# Side-chain swaps in a minibinder against a nucleotidyltransferase

Our target is a nucleotidyltransferase from Ectothiorhodospiraceae, or possibly one domain of it: MSTNDIRVRQMIAEEAARIILDEGVVDYRLAKRKAADRLGAGQTRNLPRNAEIEEAVMERQRLFEDDASRVQLRHLRQVAVKAMRMLEPFNPRLVGPVLAGIVNGRDELTLHVFADSPEEVIFFLQDRGVTWRADERRLRSGQGHVFYPCIEFGAEGVDVDVVVFPVDGIRQPPPSPVDGRPMKRAGVKVVEQMLEG

Our starting minibinder has 83 residues: SRRYSFELIAAMPVFKRVEFRRALADPGATRAEKRKALEITHGGAKETLDELNDSGYSSPEARKLRRRLEELIEEVAEAIRSV

Predicted starting complex, target first:
Amino acid sequence: MSTNDIRVRQMIAEEAARIILDEGVVDYRLAKRKAADRLGAGQTRNLPRNAEIEEAVMERQRLFEDDASRVQLRHLRQVAVKAMRMLEPFNPRLVGPVLAGIVNGRDELTLHVFADSPEEVIFFLQDRGVTWRADERRLRSGQGHVFYPCIEFGAEGVDVDVVVFPVDGIRQPPPSPVDGRPMKRAGVKVVEQMLEG
Amino acid sequence: SRRYSFELIAAMPVFKRVEFRRALADPGATRAEKRKALEITHGGAKETLDELNDSGYSSPEARKLRRRLEELIEEVAEAIRSV
Repeated sequence: MSTNDIRVRQMIAEEAARIILDEGVVDYRLAKRKAADRLGAGQTRNLPRNAEIEEAVMERQRLFEDDASRVQLRHLRQVAVKAMRMLEPFNPRLVGPVLAGIVNGRDELTLHVFADSPEEVIFFLQDRGVTWRADERRLRSGQGHVFYPCIEFGAEGVDVDVVVFPVDGIRQPPPSPVDGRPMKRAGVKVVEQMLEG
Repeated sequence: SRRYSFELIAAMPVFKRVEFRRALADPGATRAEKRKALEITHGGAKETLDELNDSGYSSPEARKLRRRLEELIEEVAEAIRSV
């Protein structure tokens, strides 16, 4: 790989990171393609991997971090803790950008919960007066995809997406879209510790 | 006995079709595990239909929902017979 190829690959990763953070594009493949096109490199065979783009996202956020982004991340994590405390019977786990410390302009967070059925979670929410919507999530599994029920509700200006796994799914995190390794999941105590720092 | 709101009944075709697709697509499941998952999905869909029928909802929406549930129940039953 030539020095020029390395530089172009890095430039694509940096532009993809800007697109993710500033334009709110959540799909790494879409952000990568947009970046390559904008840089006149749409035909390159040397595109960055999703992990390289995530590194660029983290570096860009570190370099341009401001008080507003720190306040927003703290707010998102506080809402996550409240939702997780409410959903305690379902062993909730925080995942995704809010766990990773990424602020991309979206007021949303994702929880994984573990139950025999999504209707158990819905009965629980209804008993507590929470308005909800039904949806689905498609997650990677090997070379294919697996569908999970999703329950969405709002809390303090934040969209909370609750993905429902079978009870034994707590031991089997789905592959990360970034690197294919098991998704990082955090329990409420870990998130509380992040807020104390 | 659980109490099904119309909103929950209306969401159940979405959830049960997700369960159905997952049961069919799981490459690691044995035939027995797949059959059991399909039987659970089938039972849940039938329970939902029973709740809709017992609810007294008679709107055009409720009639369309009943047909969707009946179609789903038959699709799952056929898959069980094919396992």

Let's look at the site. On one side, a target helix presents Pro118, Glu119, Ile122, Phe123 and Gln126. Beside it lie Trp132, in a loop, and strands carrying Ala134 to Glu136 and His145 to Pro149. The binder lays its first helix and the preceding loop across this surface.

Every structure and outcome here is computed: prediction, not an assay, decides how a design fares. Each is built on the best so far, which we call the working design, and compared with it.

## M12N+R22F

As a result of M12N+R22F, predicted affinity decreases. In the binder's first helix, Met12 rests against target Glu119 and Arg22 against target Val146. The new design has no reliable placement on the target, so we cannot read its contacts or tell which swap is responsible. We keep the starting sequence.

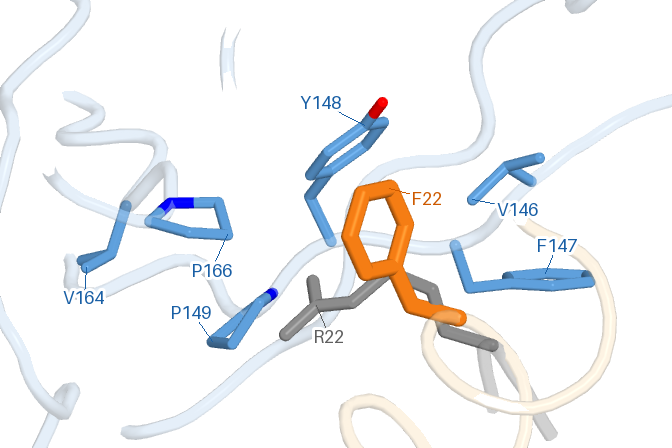
R22F, with the old side chain gray, the new one orange, and target residues including Val146 and Tyr148 blue. Only one of the repeated predictions is pictured each time, with dashes for its possible hydrogen bonds; some don't hold up in repeat predictions, and the text doesn't count them.

## R22K

It seems that R22K, placed in the working design, is unfavorable to predicted binding. Lysine keeps the positive charge, yet the binder's placement becomes uncertain. Perhaps arginine's longer reach and flat tip matter more beside target Val146 than charge alone. Arg22 stays.

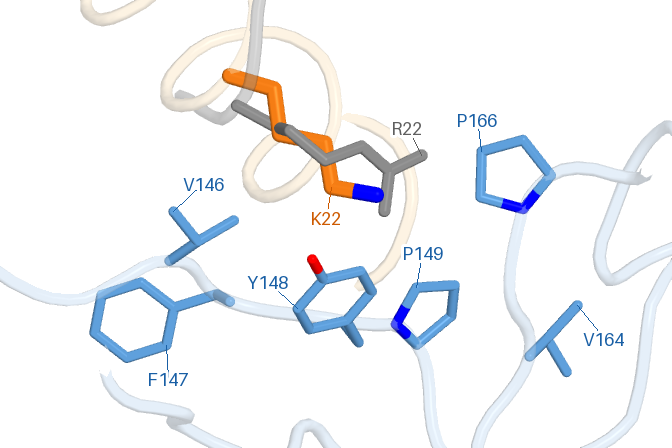
R22K beside target Val146, Phe147 and Tyr148.

## V14H+K16R

When V14H+K16R is modeled, the complex is stabilized. Binder Val14 has no consistent partner, whereas His14 lies against target Asp135 and Glu136 and hydrogen-bonds to the Asp135 backbone. Arg16 preserves the lysine's salt bridge to target Glu119, and binder Glu19 no longer sits close to that like charge. Either change could help, and we carry both swaps forward.

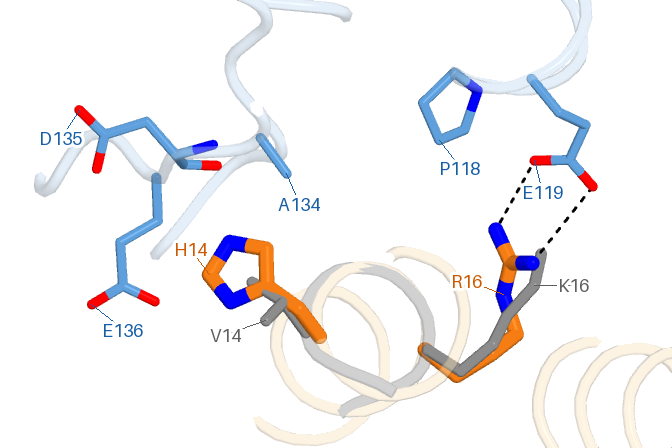
V14H+K16R with target Glu119, Asp135 and Glu136.

## R16L+R21Y

With R16L+R21Y, predicted affinity for the target falls sharply. These binder arginines form salt bridges, Arg16 with target Glu119 and Arg21 with target Glu136, and Arg21 also leans on target Phe147. With neutral replacements, no convincing bound arrangement emerges. This acidic surface probably needs positive partners, though we cannot separate the swaps. We discard both.

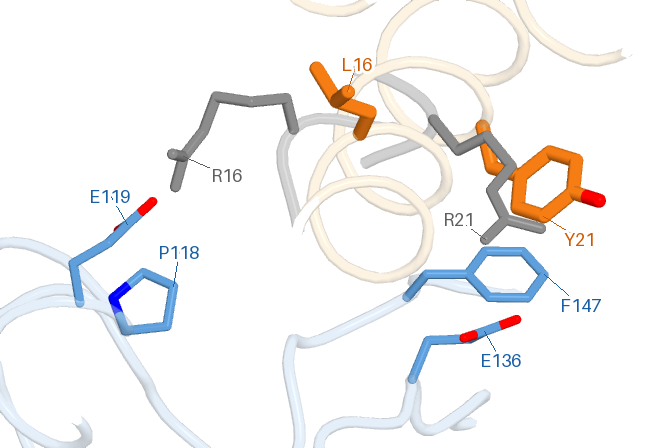
R16L+R21Y with target Glu119, Glu136 and Phe147.

## R3N+F15L

As a result of R3N+F15L, computed affinity decreases. Binder position 3, in the opening loop, only grazes the target either way. Leu15 keeps the phenylalanine's contacts with target Pro118, Ala134 and Pro149 but misses Ile122. Elsewhere, binder His14 lets go of target Asp135, and Leu8 of target Glu119, while new packing appears at target Pro118 and Pro166. Leucine may underfill this hydrophobic patch, although it is not tested alone. Neither swap is kept.

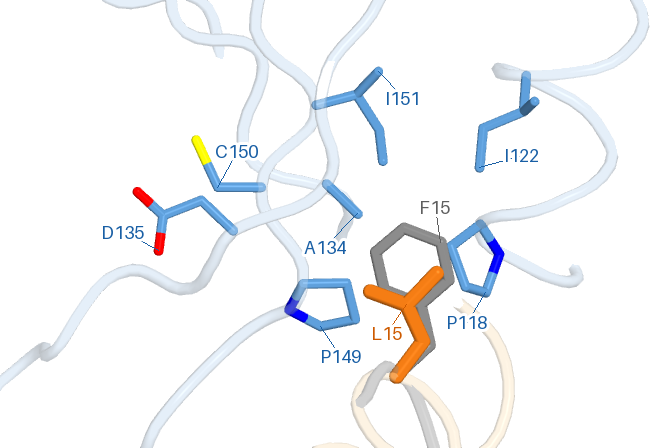
F15L among target Pro118, Ile122, Ala134 and Pro149.

## R22L

In the working design, R22L appears unfavorable to modeled binding. Leucine touches target Val146 and Tyr148, just as the arginine does, so the contacts do not explain the loss. We stay with Arg22.

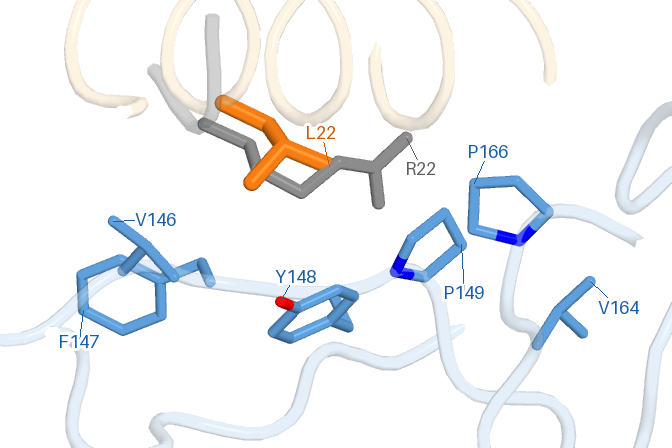
R22L next to target Val146 and Tyr148.

## R22H

When R22H is modeled, the complex with the target is stabilized. Histidine retains the packing against target Val146 and Tyr148 and adds a hydrogen bond to the backbone of target Phe147. Binder Pro27 also settles against target Ser141. A compact ring that can both pack and hydrogen-bond plausibly suits this strand. His22 joins the working design.

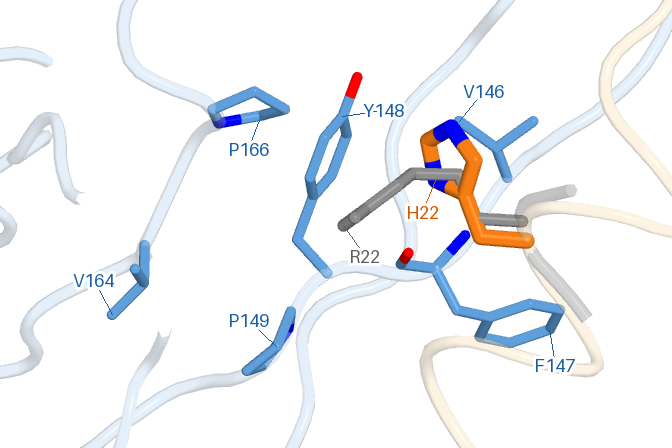
R22H alongside target Val146, Phe147 and Tyr148.

## L8K

With L8K, the binder's expected affinity falls steeply. Leu8, early in the first helix, nestles against target Glu119, Ile122 and Phe123. With lysine, the binder cannot be placed with confidence. We might expect the glutamate to welcome a positive charge, but burying that charge beside hydrophobic residues probably costs more. We keep Leu8.

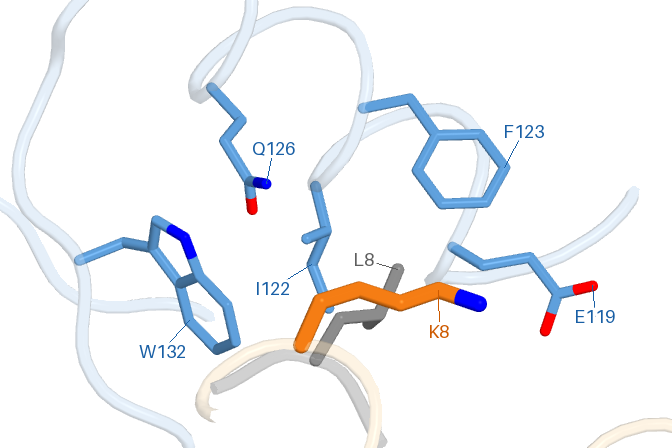
L8K among target Glu119, Ile122, Phe123 and Trp132.

## H14N+F15M

As a result of H14N+F15M, predicted affinity decreases greatly. We give up the binder ring that hydrogen-bonds to target Asp135, along with the ring that spans the target's helix and strands. Asparagine is shorter and methionine more flexible, so either could fit poorly, but the complex is too uncertain to tell us. Both swaps are dropped.

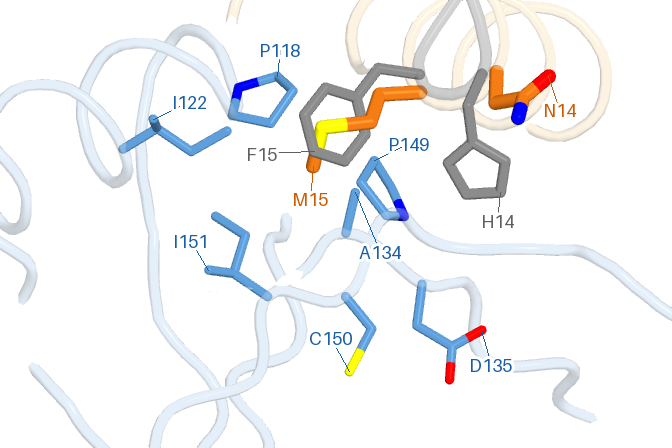
H14N+F15M near target Ile122, Asp135 and Pro149.

## F15D+V18E

It seems that F15D+V18E is highly unfavorable to computed binding. Binder Phe15 covers a hydrophobic patch, and Val18, a turn along, sits against target Glu136, Phe147, Tyr148 and Pro149. The acidic replacements yield no dependable complex. Likely reasons are the cost of stripping water from carboxylates and repulsion from the target's own acids. The working design stands.

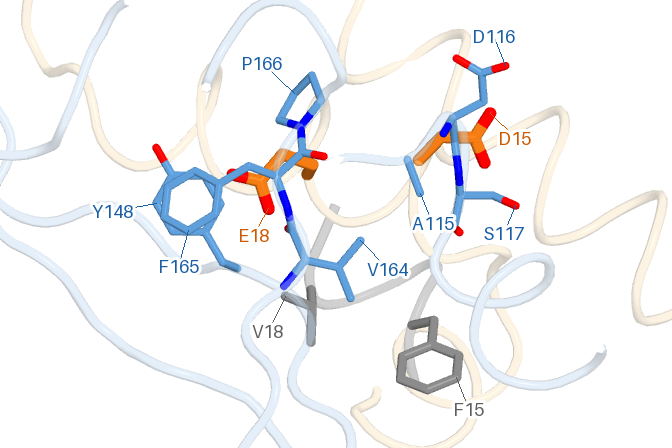
F15D+V18E laid onto the earlier design's pose, with target Asp116, Tyr148 and Phe165.

## Y4L+H22I

When Y4L+H22I is modeled, the complex is strongly destabilized. Tyr4, in the binder's opening loop, lies against target Phe123, while His22 hydrogen-bonds to the target Phe147 backbone. Leucine lacks the aromatic face, and isoleucine's side chain cannot make that bond. Either loss could matter, but we have no trustworthy structure to check. We keep neither swap.

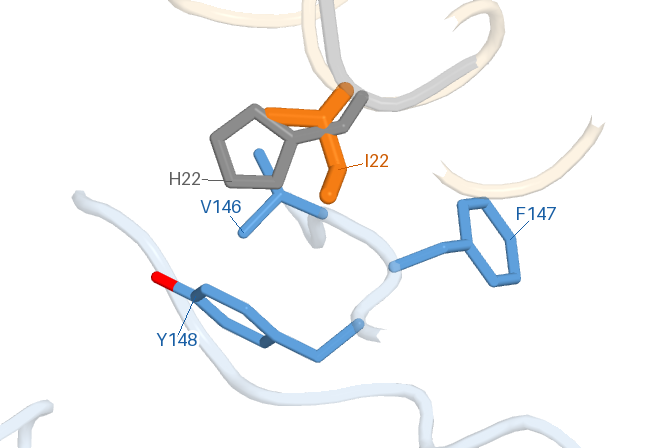
H22I laid onto the earlier design's pose, beside target Val146, Phe147 and Tyr148.

## L8V+H22F

With L8V+H22F, predicted affinity falls a long way. The shorter Val8 still reaches target Phe123 but loses Glu119 and Ile122. Phe22 sits against target Val146 and Tyr148 without histidine's hydrogen bond. Binder Ser5 also loses its bond to target Gln126, and Pro27 leaves target Ser141. Both ends of the interface appear to loosen, and we set the pair aside.

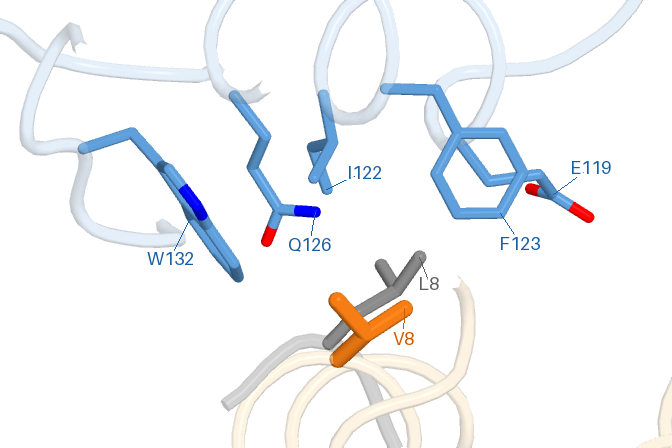
L8V with target Glu119, Ile122 and Phe123.

## E7Q+A25S

As a result of E7Q+A25S, expected affinity increases. Binder Glu7 and Ala25, at opposite ends of the first helix, only brush the target. Now Gln7 rests on target Trp132 and hydrogen-bonds to its backbone, while Ser25 bonds to the backbone of target His145. Binder His22 and Asp26 gain packing against target Phe147 and Val146, respectively. The new bonds may secure the helix ends, though neither swap is isolated. Both go forward.

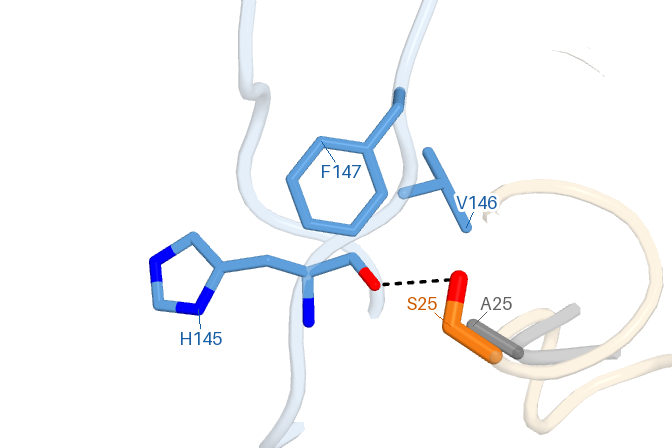
A25S beside target His145, Val146 and Phe147.

## E51I

Placed in the working design, E51I seems favorable to predicted binding. Position 51 is in the binder's second helix, and neither side chain makes lasting contact with the target. An effect on the binder's own fold is possible, but the contacts offer no explanation. We adopt Ile51.

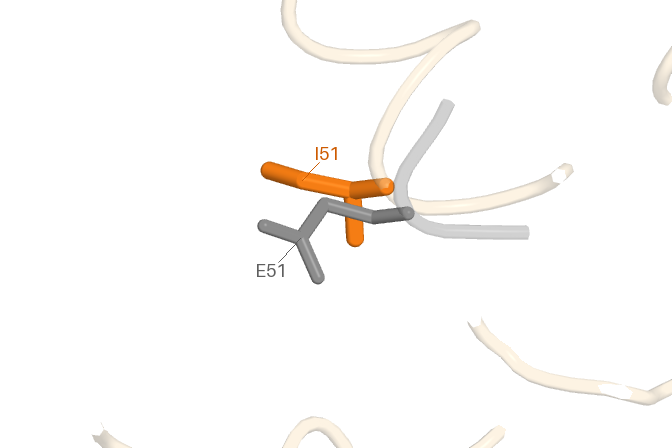
E51I, with no target residue close enough to be drawn.

## H22D

When H22D is modeled, the complex is greatly destabilized. Notice that aspartate keeps the hydrogen bond to the target Phe147 backbone, while losing contact with target Tyr148. Binder Val18, Ser25 and Pro27 also lose their respective interactions with target Pro149, His145 and Ser141. So the bond alone seems insufficient: histidine's ring, or its lack of negative charge, probably matters too. His22 stays.

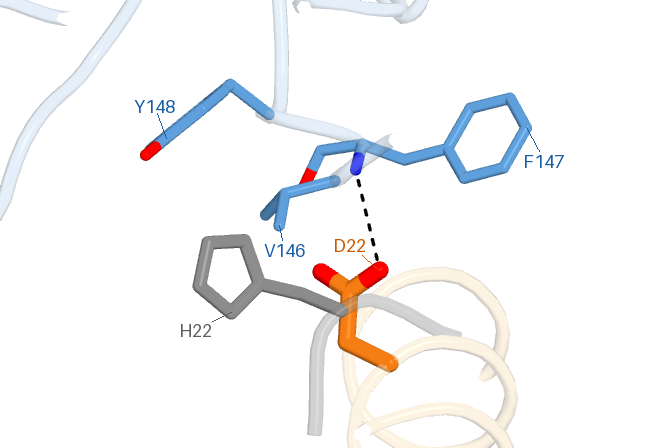
H22D next to target Val146, Phe147 and Tyr148.

## L8M+V18E

With L8M+V18E, computed affinity falls sharply. Binder Leu8 fits against target Ile122, Phe123 and Trp132, and Val18 against the target strands. After the swaps, the binder's position is unresolved. Methionine remains hydrophobic, so a new acid beside target Glu136 is the likelier culprit, but V18E is never tested alone. We retain the working design.

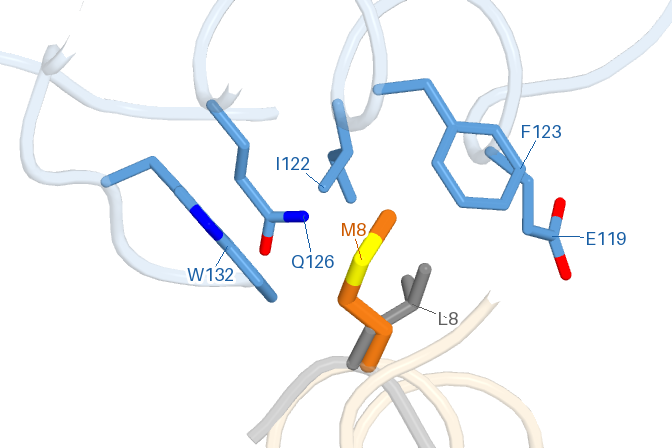
L8M laid onto the earlier design's pose, among target Ile122, Phe123 and Trp132.

## E7Q+V14H+K16R+R22H+A25S+E51I

Together, these swaps give our best design, which has a confidently modeled interface and is predicted to bind far better than the start.

Here is its sequence: SRRYSFQLIAAMPHFRRVEFRHALSDPGATRAEKRKALEITHGGAKETLDILNDSGYSSPEARKLRRRLEELIEEVAEAIRSV

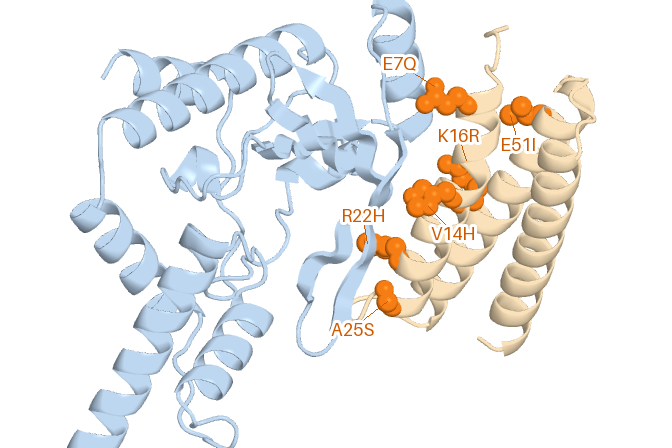
The whole final complex, with the target pale blue, the binder pale orange, and side chains that differ from the start as orange spheres.

So what does this target want? The predictions favor a helix with a hydrophobic center: Leu8 against target Ile122, Phe123 and Trp132, an aromatic Phe15 between the target's helix and strands, and a compact Val18 by target Phe147 to Pro149. Alongside, they favor positive side chains at binder positions 16 and 21, facing target Glu119 and Glu136.

Around that center, they favor polar side chains that reach the target's backbone: Gln7 to Trp132, His14 to Asp135, His22 to Phe147 and Ser25 to His145. Away from the interface, binder Ile51 is preferred for reasons we cannot see. Single swaps support Leu8, His22 and Ile51, while the other preferences rest on paired swaps.

The predictions argue against putting charge into the hydrophobic center, shrinking its side chains, or removing the arginines at 16 and 21 together. At binder position 22, they disfavor both purely hydrophobic and acidic replacements, preferring histidine's combination of ring packing and a hydrogen bond.